Biochemist: The target is a BLUF domain-containing protein from Flavobacteriaceae, with this sequence: MYSIIYRSVAVPNFSKFDIYQMLSKARSFNNDNDITGCLLYHNNEFVQLLEGEKEKINSLFDNIKKDKRHEKIQTLDEMEISERIFIDWDMAYHDFSDNTSVPHEKMRQIDAIFDKSSAFTKPSRLSMDFFKNVNQILFKKS

The starting design is a 71-residue minibinder: MSEKERYTERMLKVVKEDFGIEVSREDMEEVVKIMREFPVKYPRNELEWYFQAEVVLEIAEKIRKEREEKQ

Computed backbone of the complex, before any changes:
Amino acid sequence: MYSIIYRSVAVPNFSKFDIYQMLSKARSFNNDNDITGCLLYHNNEFVQLLEGEKEKINSLFDNIKKDKRHEKIQTLDEMEISERIFIDWDMAYHDFSDNTSVPHEKMRQIDAIFDKSSAFTKPSRLSMDFFKNVNQILFKKS
Amino acid sequence: MSEKERYTERMLKVVKEDFGIEVSREDMEEVVKIMREFPVKYPRNELEWYFQAEVVLEIAEKIRKEREEKQ
């Protein structure tokens, strides 16, 4: 089983509806291809973990690299894995809220560990540990 | 009750309780109709409900502004 972690910069003026449309298509494709993982959107950047069969992950990533809705794509980690971190493919975080709204508690927790993390400054194994923490925040019973 | 109706009823509650905004049933039905033009997945958890509520409110505000401009 294979895993890729990457980051990229979203194009400007990316609306909540644009994200919704992207997620709807991505979720359907990933479910049909047994691809799991997590997509984060934070401070106009995408960070994603993808898990699944190597040929399917590489084919998906080739298409992701061609997507005009983001640029400056950087692979942070790439490895063979023995088990998945995520049960499904999901979007774990976004920050389209303006300064006047109170974000959901789990979103605040993810934002806090994102801002303190060096996992995304250069390729490293730290990005895998970051996503393990994200999984715990998202799916830990409250 | 259909999935569309279950979504509409719950989304009316989510936007009121979590965002403090009342959306009319008529407006919500129009928003849901617009969202159904795309491959829509029923929310699986609290965060997905919250994210979709933000999308719903964005569309609802656009509908309200368009109505006001025609008056």

How does it sit on the target?

Structural biologist: All structures and binding outcomes here are computed, not measured. The binder uses helix 2, helix 3 and the loop between them. Its I34, F38, V55 and I59 gather around target F17, while its M35, F51 and Q52 rest against target Y20. Binder E48 forms a salt bridge with target R27, and binder E58 hydrogen-bonds to the backbone of target F17.

Biochemist: What does E48K, in helix 3, do to affinity?

Structural biologist: Predicted affinity decreases. The glutamate pairs with target R27, though it also lies near the negatively charged target D90. The mutant cannot be placed reliably, but lysine would presumably turn the attraction to that arginine into repulsion. The starting design remains the parent.

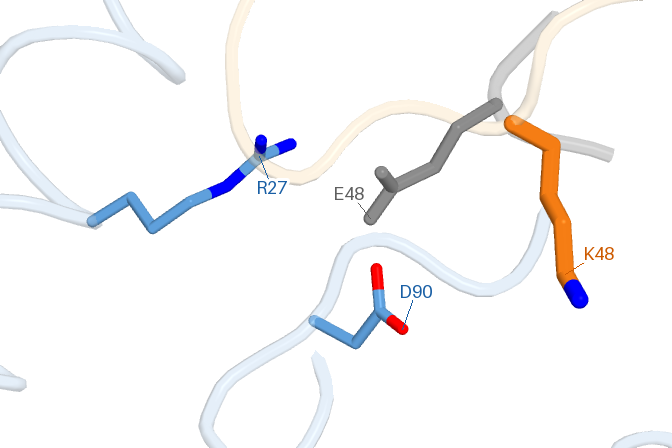
E48K is overlaid on the parent's pose, with the old side chain gray, the new one orange, and target R27 and D90 blue. Each close-up shows one of several predicted models, with close polar atoms joined by dashes; the text follows the consensus of the predictions, so the two can differ.

Biochemist: Is K41N, in the loop, an upgrade?

Structural biologist: Yes, a large predicted upgrade. Lysine leans on target R27, whereas asparagine hydrogen-bonds to target Y20 and fits against Y20 and S24. Neighboring contacts shift too, with binder V40 moving from target Y20 to S28. A short polar side chain seems to suit this face of the target helix. This mutant becomes the parent.

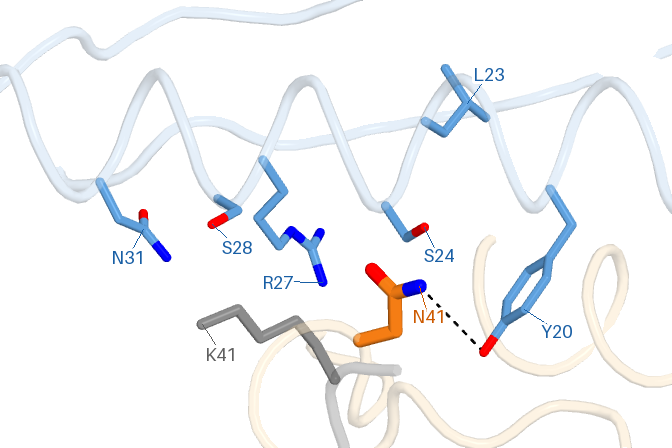
K41N is shown with target Y20, L23, S24, R27, S28 and N31.

Biochemist: What's the binding verdict on E58Q, in helix 3?

Structural biologist: Unfavorable: much weaker predicted binding. The glutamate hydrogen-bonds to the backbone of target K16 and F17. Those residues begin a helix, where exposed amide groups generally welcome a negative charge. Glutamine has a similar size but no charge, which may be why the mutant finds no convincing pose.

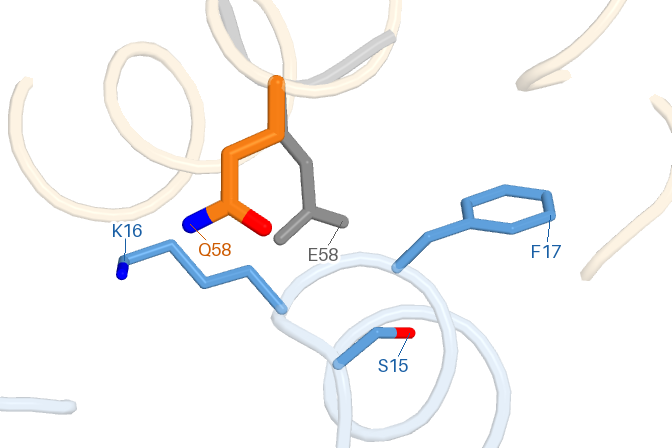
E58Q is overlaid on the parent's pose beside target S15, K16 and F17.

Biochemist: How would binding shift with M35G, in helix 2?

Structural biologist: It is expected to weaken sharply. Methionine lies against target Y20, and its backbone hydrogen-bonds to that tyrosine. Glycine keeps neither contact and only grazes target F17. Losing the side chain probably uncovers the tyrosine ring, and glycine may also loosen the binder's helix.

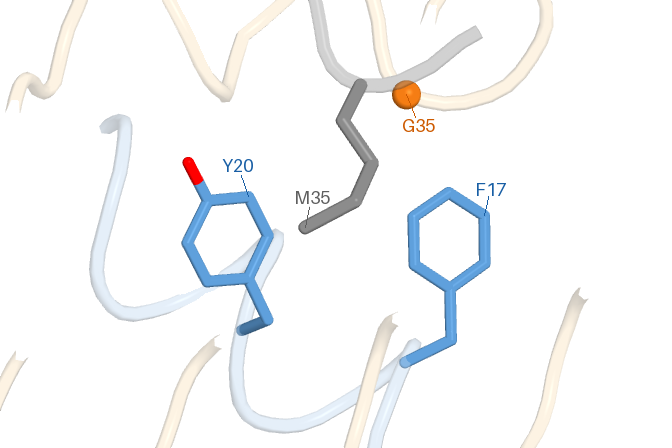
M35G is shown with target F17 and Y20.

Biochemist: True or false: with F51Y, in helix 3, predicted binding falls below the parent's.

Structural biologist: True, it is predicted to bind far less well. Phenylalanine nestles among target I19, Y20, L23 and Y93, and the mutant has no dependable pose. Tyrosine adds only a hydroxyl, so I infer that this largely nonpolar patch lacks either the room or a hydrogen-bond partner for it.

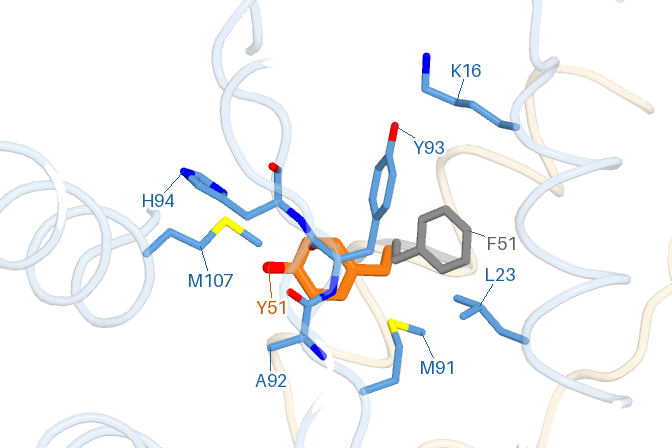
F51Y is overlaid on the parent's pose among target residues including L23, M91, Y93 and H94.

Biochemist: How does V55L, a turn further along, affect affinity?

Structural biologist: Computed affinity drops steeply. Valine fits against target K16, F17 and Y20. With leucine the binder's placement becomes uncertain, perhaps because the longer side chain crowds a spot where the two helices already meet closely.

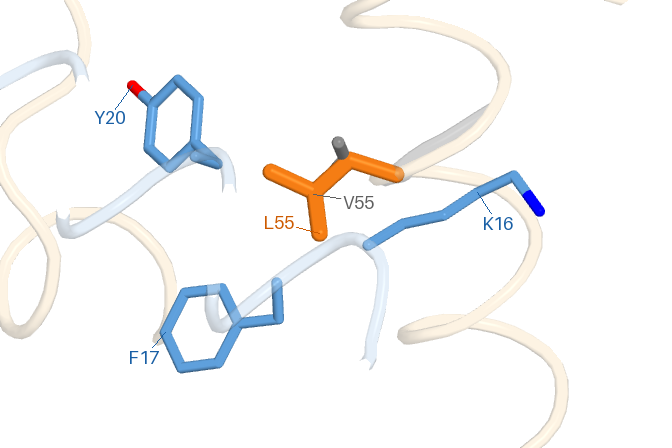
V55L is overlaid on the parent's pose beside target K16, F17 and Y20.

Biochemist: Is I59L, also in helix 3, an upgrade?

Structural biologist: Yes, a predicted upgrade. Both side chains contact target F17, so that contact alone doesn't explain it. Elsewhere, binder F38 regains target F17, and binder N41 adds a hydrogen bond to the backbone of target Y20. Leucine's different branching may let the interface settle better. The parent now carries K41N and I59L.

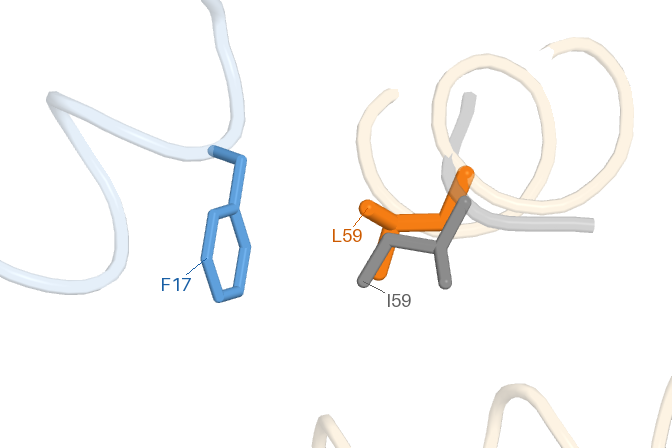
I59L is shown with target F17.

Biochemist: What's the verdict on E48I?

Structural biologist: Unfavorable: modelled binding is much weaker. Isoleucine cannot replace the glutamate's salt bridge with target R27, and no trustworthy pose emerges. Since both a positive and a nonpolar replacement fare worse, the negative charge appears to be what matters.

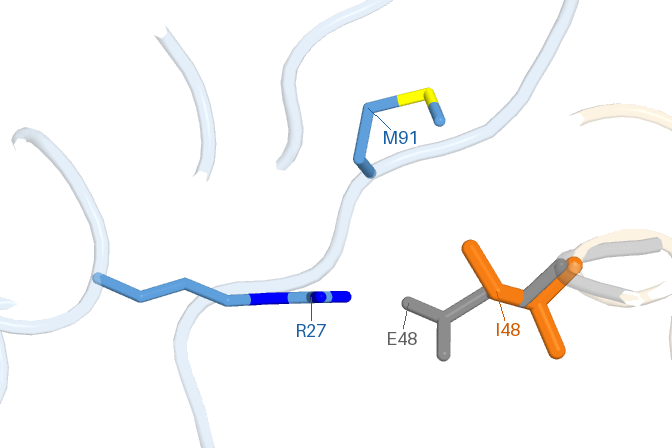
E48I is overlaid on the parent's pose beside target R27 and M91.

Biochemist: How would binding shift if the binder took on F51I?

Structural biologist: It is predicted to weaken. In this parent, the phenylalanine touches target I19, Y20 and M91, while isoleucine meets target H94 and M107 instead. Binder F38 also loses its hold on target F17, Y20 and Q21. A smaller, branched side chain apparently cannot seat the binder as the ring does.

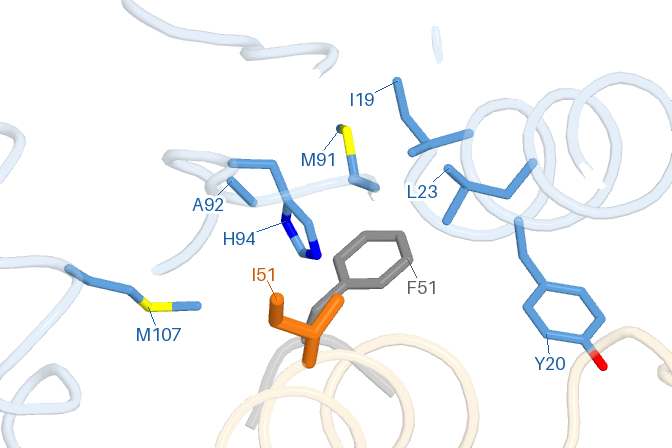
F51I is shown with target residues including I19, Y20, M91, H94 and M107.

Biochemist: True or false: N41Y leaves predicted binding weaker than the parent's.

Structural biologist: True, it binds less well in the prediction. Asparagine hydrogen-bonds to the backbone of target Y20 and S24 and also contacts target L23. Tyrosine merely brushes target Y20. Its ring is probably too bulky to tuck in where the small amide does.

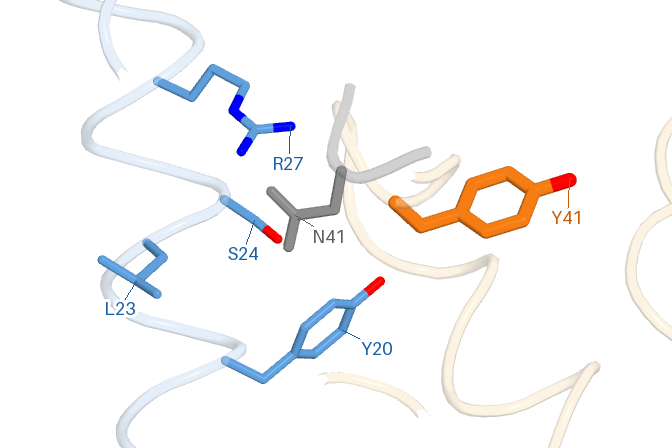
N41Y is shown with target Y20, L23, S24 and R27.

Biochemist: What is the effect of E46S, early in helix 3?

Structural biologist: There is no discernible effect on predicted affinity. Glutamate touches target H104 and forms a salt bridge with target K106, while serine makes no lasting contact. That bridge may be worth little, or new contacts, such as binder E37 against target S24, may compensate. The parent keeps E46.

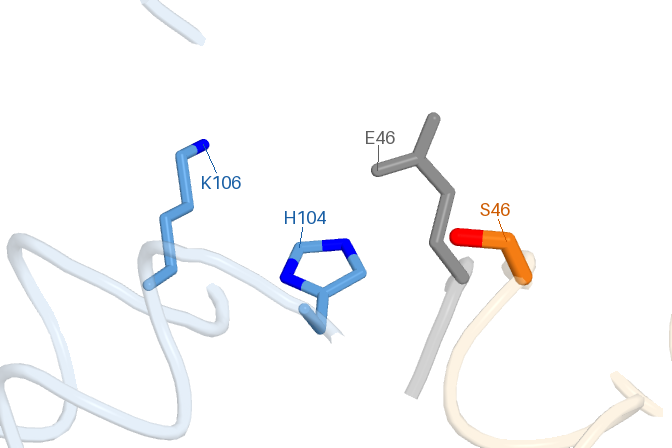
E46S is shown with target H104 and K106.

Biochemist: Is L59P an upgrade?

Structural biologist: No, a severe predicted downgrade. Leucine rests on target F17, but proline has no consistent partner, and binder I34 and F38 lose that same ring. Proline lacks the amide hydrogen used in helical hydrogen bonds, so it plausibly distorts helix 3 and unsettles the whole cluster.

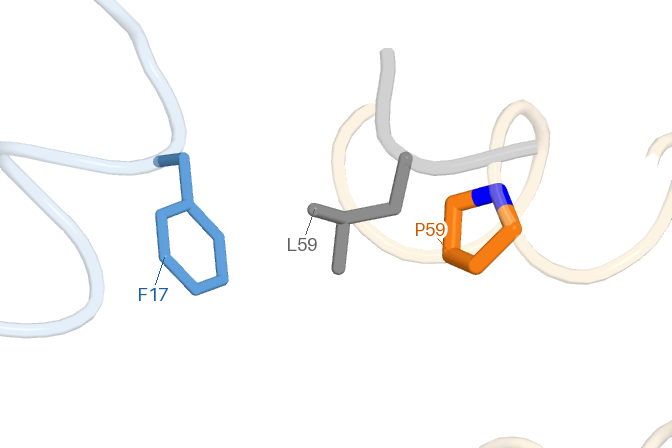
L59P is shown with target F17.

Biochemist: What's the binding verdict on N41L?

Structural biologist: Unfavorable: weaker computed binding. Leucine lies against target Y20 and R27, but its side chain cannot make asparagine's hydrogen bonds to the backbone of target Y20 and S24. The two residues are similar in size, which suggests that this position needs polarity as well as fit.

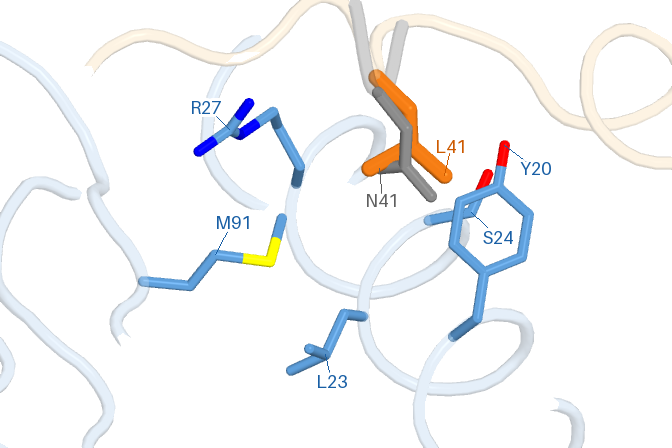
N41L is shown with target Y20, L23, S24, R27 and M91.

Biochemist: How would binding shift with D18K, in helix 1?

Structural biologist: It is expected to strengthen. Aspartate uses its own backbone to hydrogen-bond to target S101. Lysine lies against that serine and hydrogen-bonds to the backbone of target T100. Its length and terminal amino group may help it engage this target loop. D18K joins K41N and I59L in the parent.

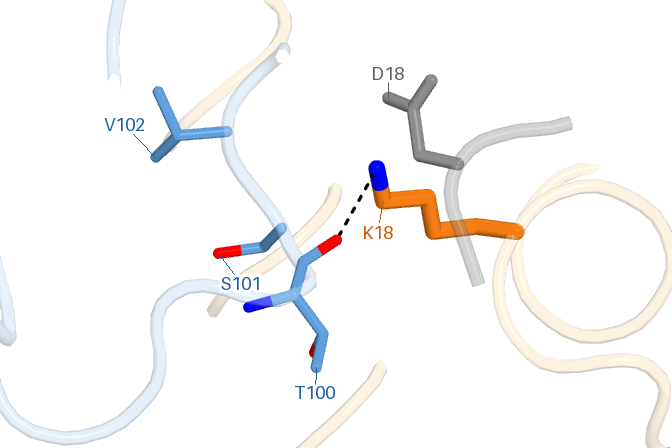
D18K is shown with target T100, S101 and V102.

Biochemist: True or false: with F38R, in the binder's loop, predicted binding falls short of the parent's.

Structural biologist: True, modelled binding is weaker. Phenylalanine spans target F17, Y20, Q21 and S24, whereas arginine only skims target S24 and K25. The likely cost is the loss of broad packing, and a positive charge near that lysine may add to it.

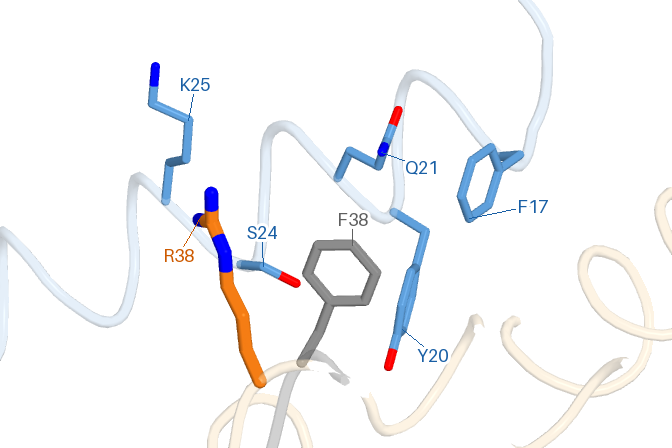
F38R is shown with target F17, Y20, Q21, S24 and K25.

Biochemist: What does F51W do to affinity?

Structural biologist: Predicted affinity is about the same. Tryptophan keeps phenylalanine's contacts with target Y20, L23 and Y93, though not I19. A larger aromatic ring is tolerated, so tyrosine's problem seems to be the placement of its hydroxyl more than overall bulk. The parent retains F51.

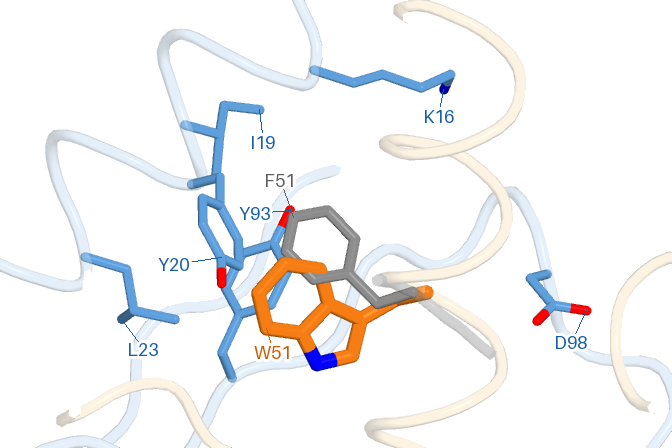
F51W is shown with target K16, I19, Y20, L23, Y93 and D98.

Biochemist: Is K18N an upgrade?

Structural biologist: No, a predicted downgrade. Asparagine gives up lysine's contacts with target T100 and S101 and makes only glancing contact with target H104. Both short residues tried here trail lysine, which points to reach, positive charge or both.

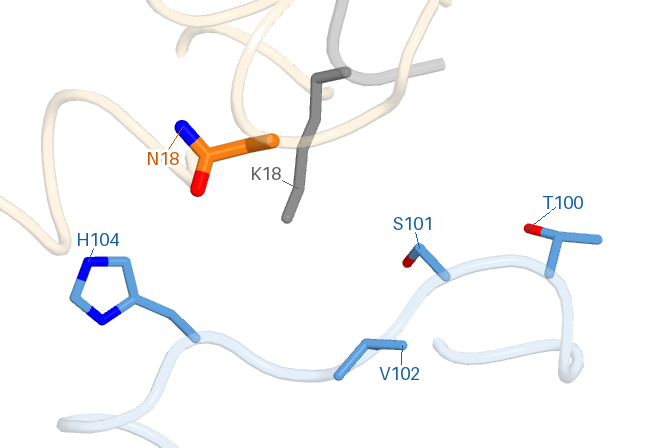
K18N is shown with target T100, S101, V102 and H104.

Biochemist: Which design comes out best overall?

Structural biologist: The one carrying D18K, K41N and I59L. It is predicted to bind far better than the starting design, with a confidently modelled interface. Its sequence is: MSEKERYTERMLKVVKEKFGIEVSREDMEEVVKIMREFPVNYPRNELEWYFQAEVVLELAEKIRKEREEKQ

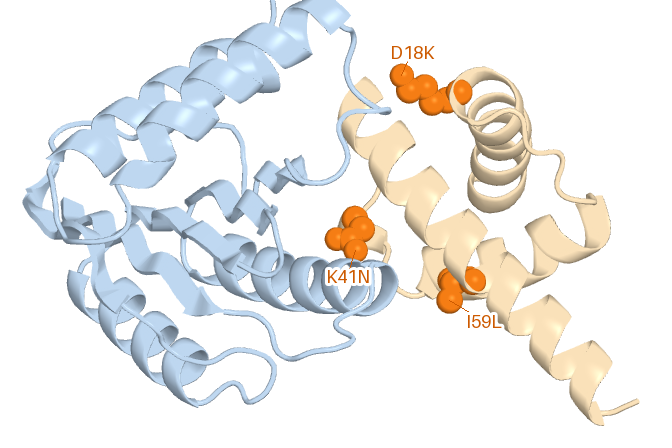
The whole final complex shows the target in pale blue and the binder in pale orange, with the side chains changed by D18K, K41N and I59L as orange spheres.

Biochemist: So what does this target want from a binder?

Structural biologist: The predictions favor close nonpolar packing around target F17 and Y20. On the binder, that means methionine at 35, phenylalanine at 38, phenylalanine or tryptophan at 51, a compact valine at 55 and leucine at 59.

Around that core, they favor well-placed polar groups: binder N41 bonding to the backbone of target Y20 and S24, binder E48 paired with target R27, binder E58 meeting the backbone of target K16 and F17, and binder K18 reaching the target loop at T100. Binder position 46 accepts either glutamate or serine.

They argue against removing the binder's negative charge at 48 or 58, putting glycine at 35 or proline at 59, and lengthening 55 to leucine. They also disfavor arginine at 38, tyrosine or isoleucine at 51, aspartate or asparagine at 18, and long, bulky or nonpolar side chains at 41.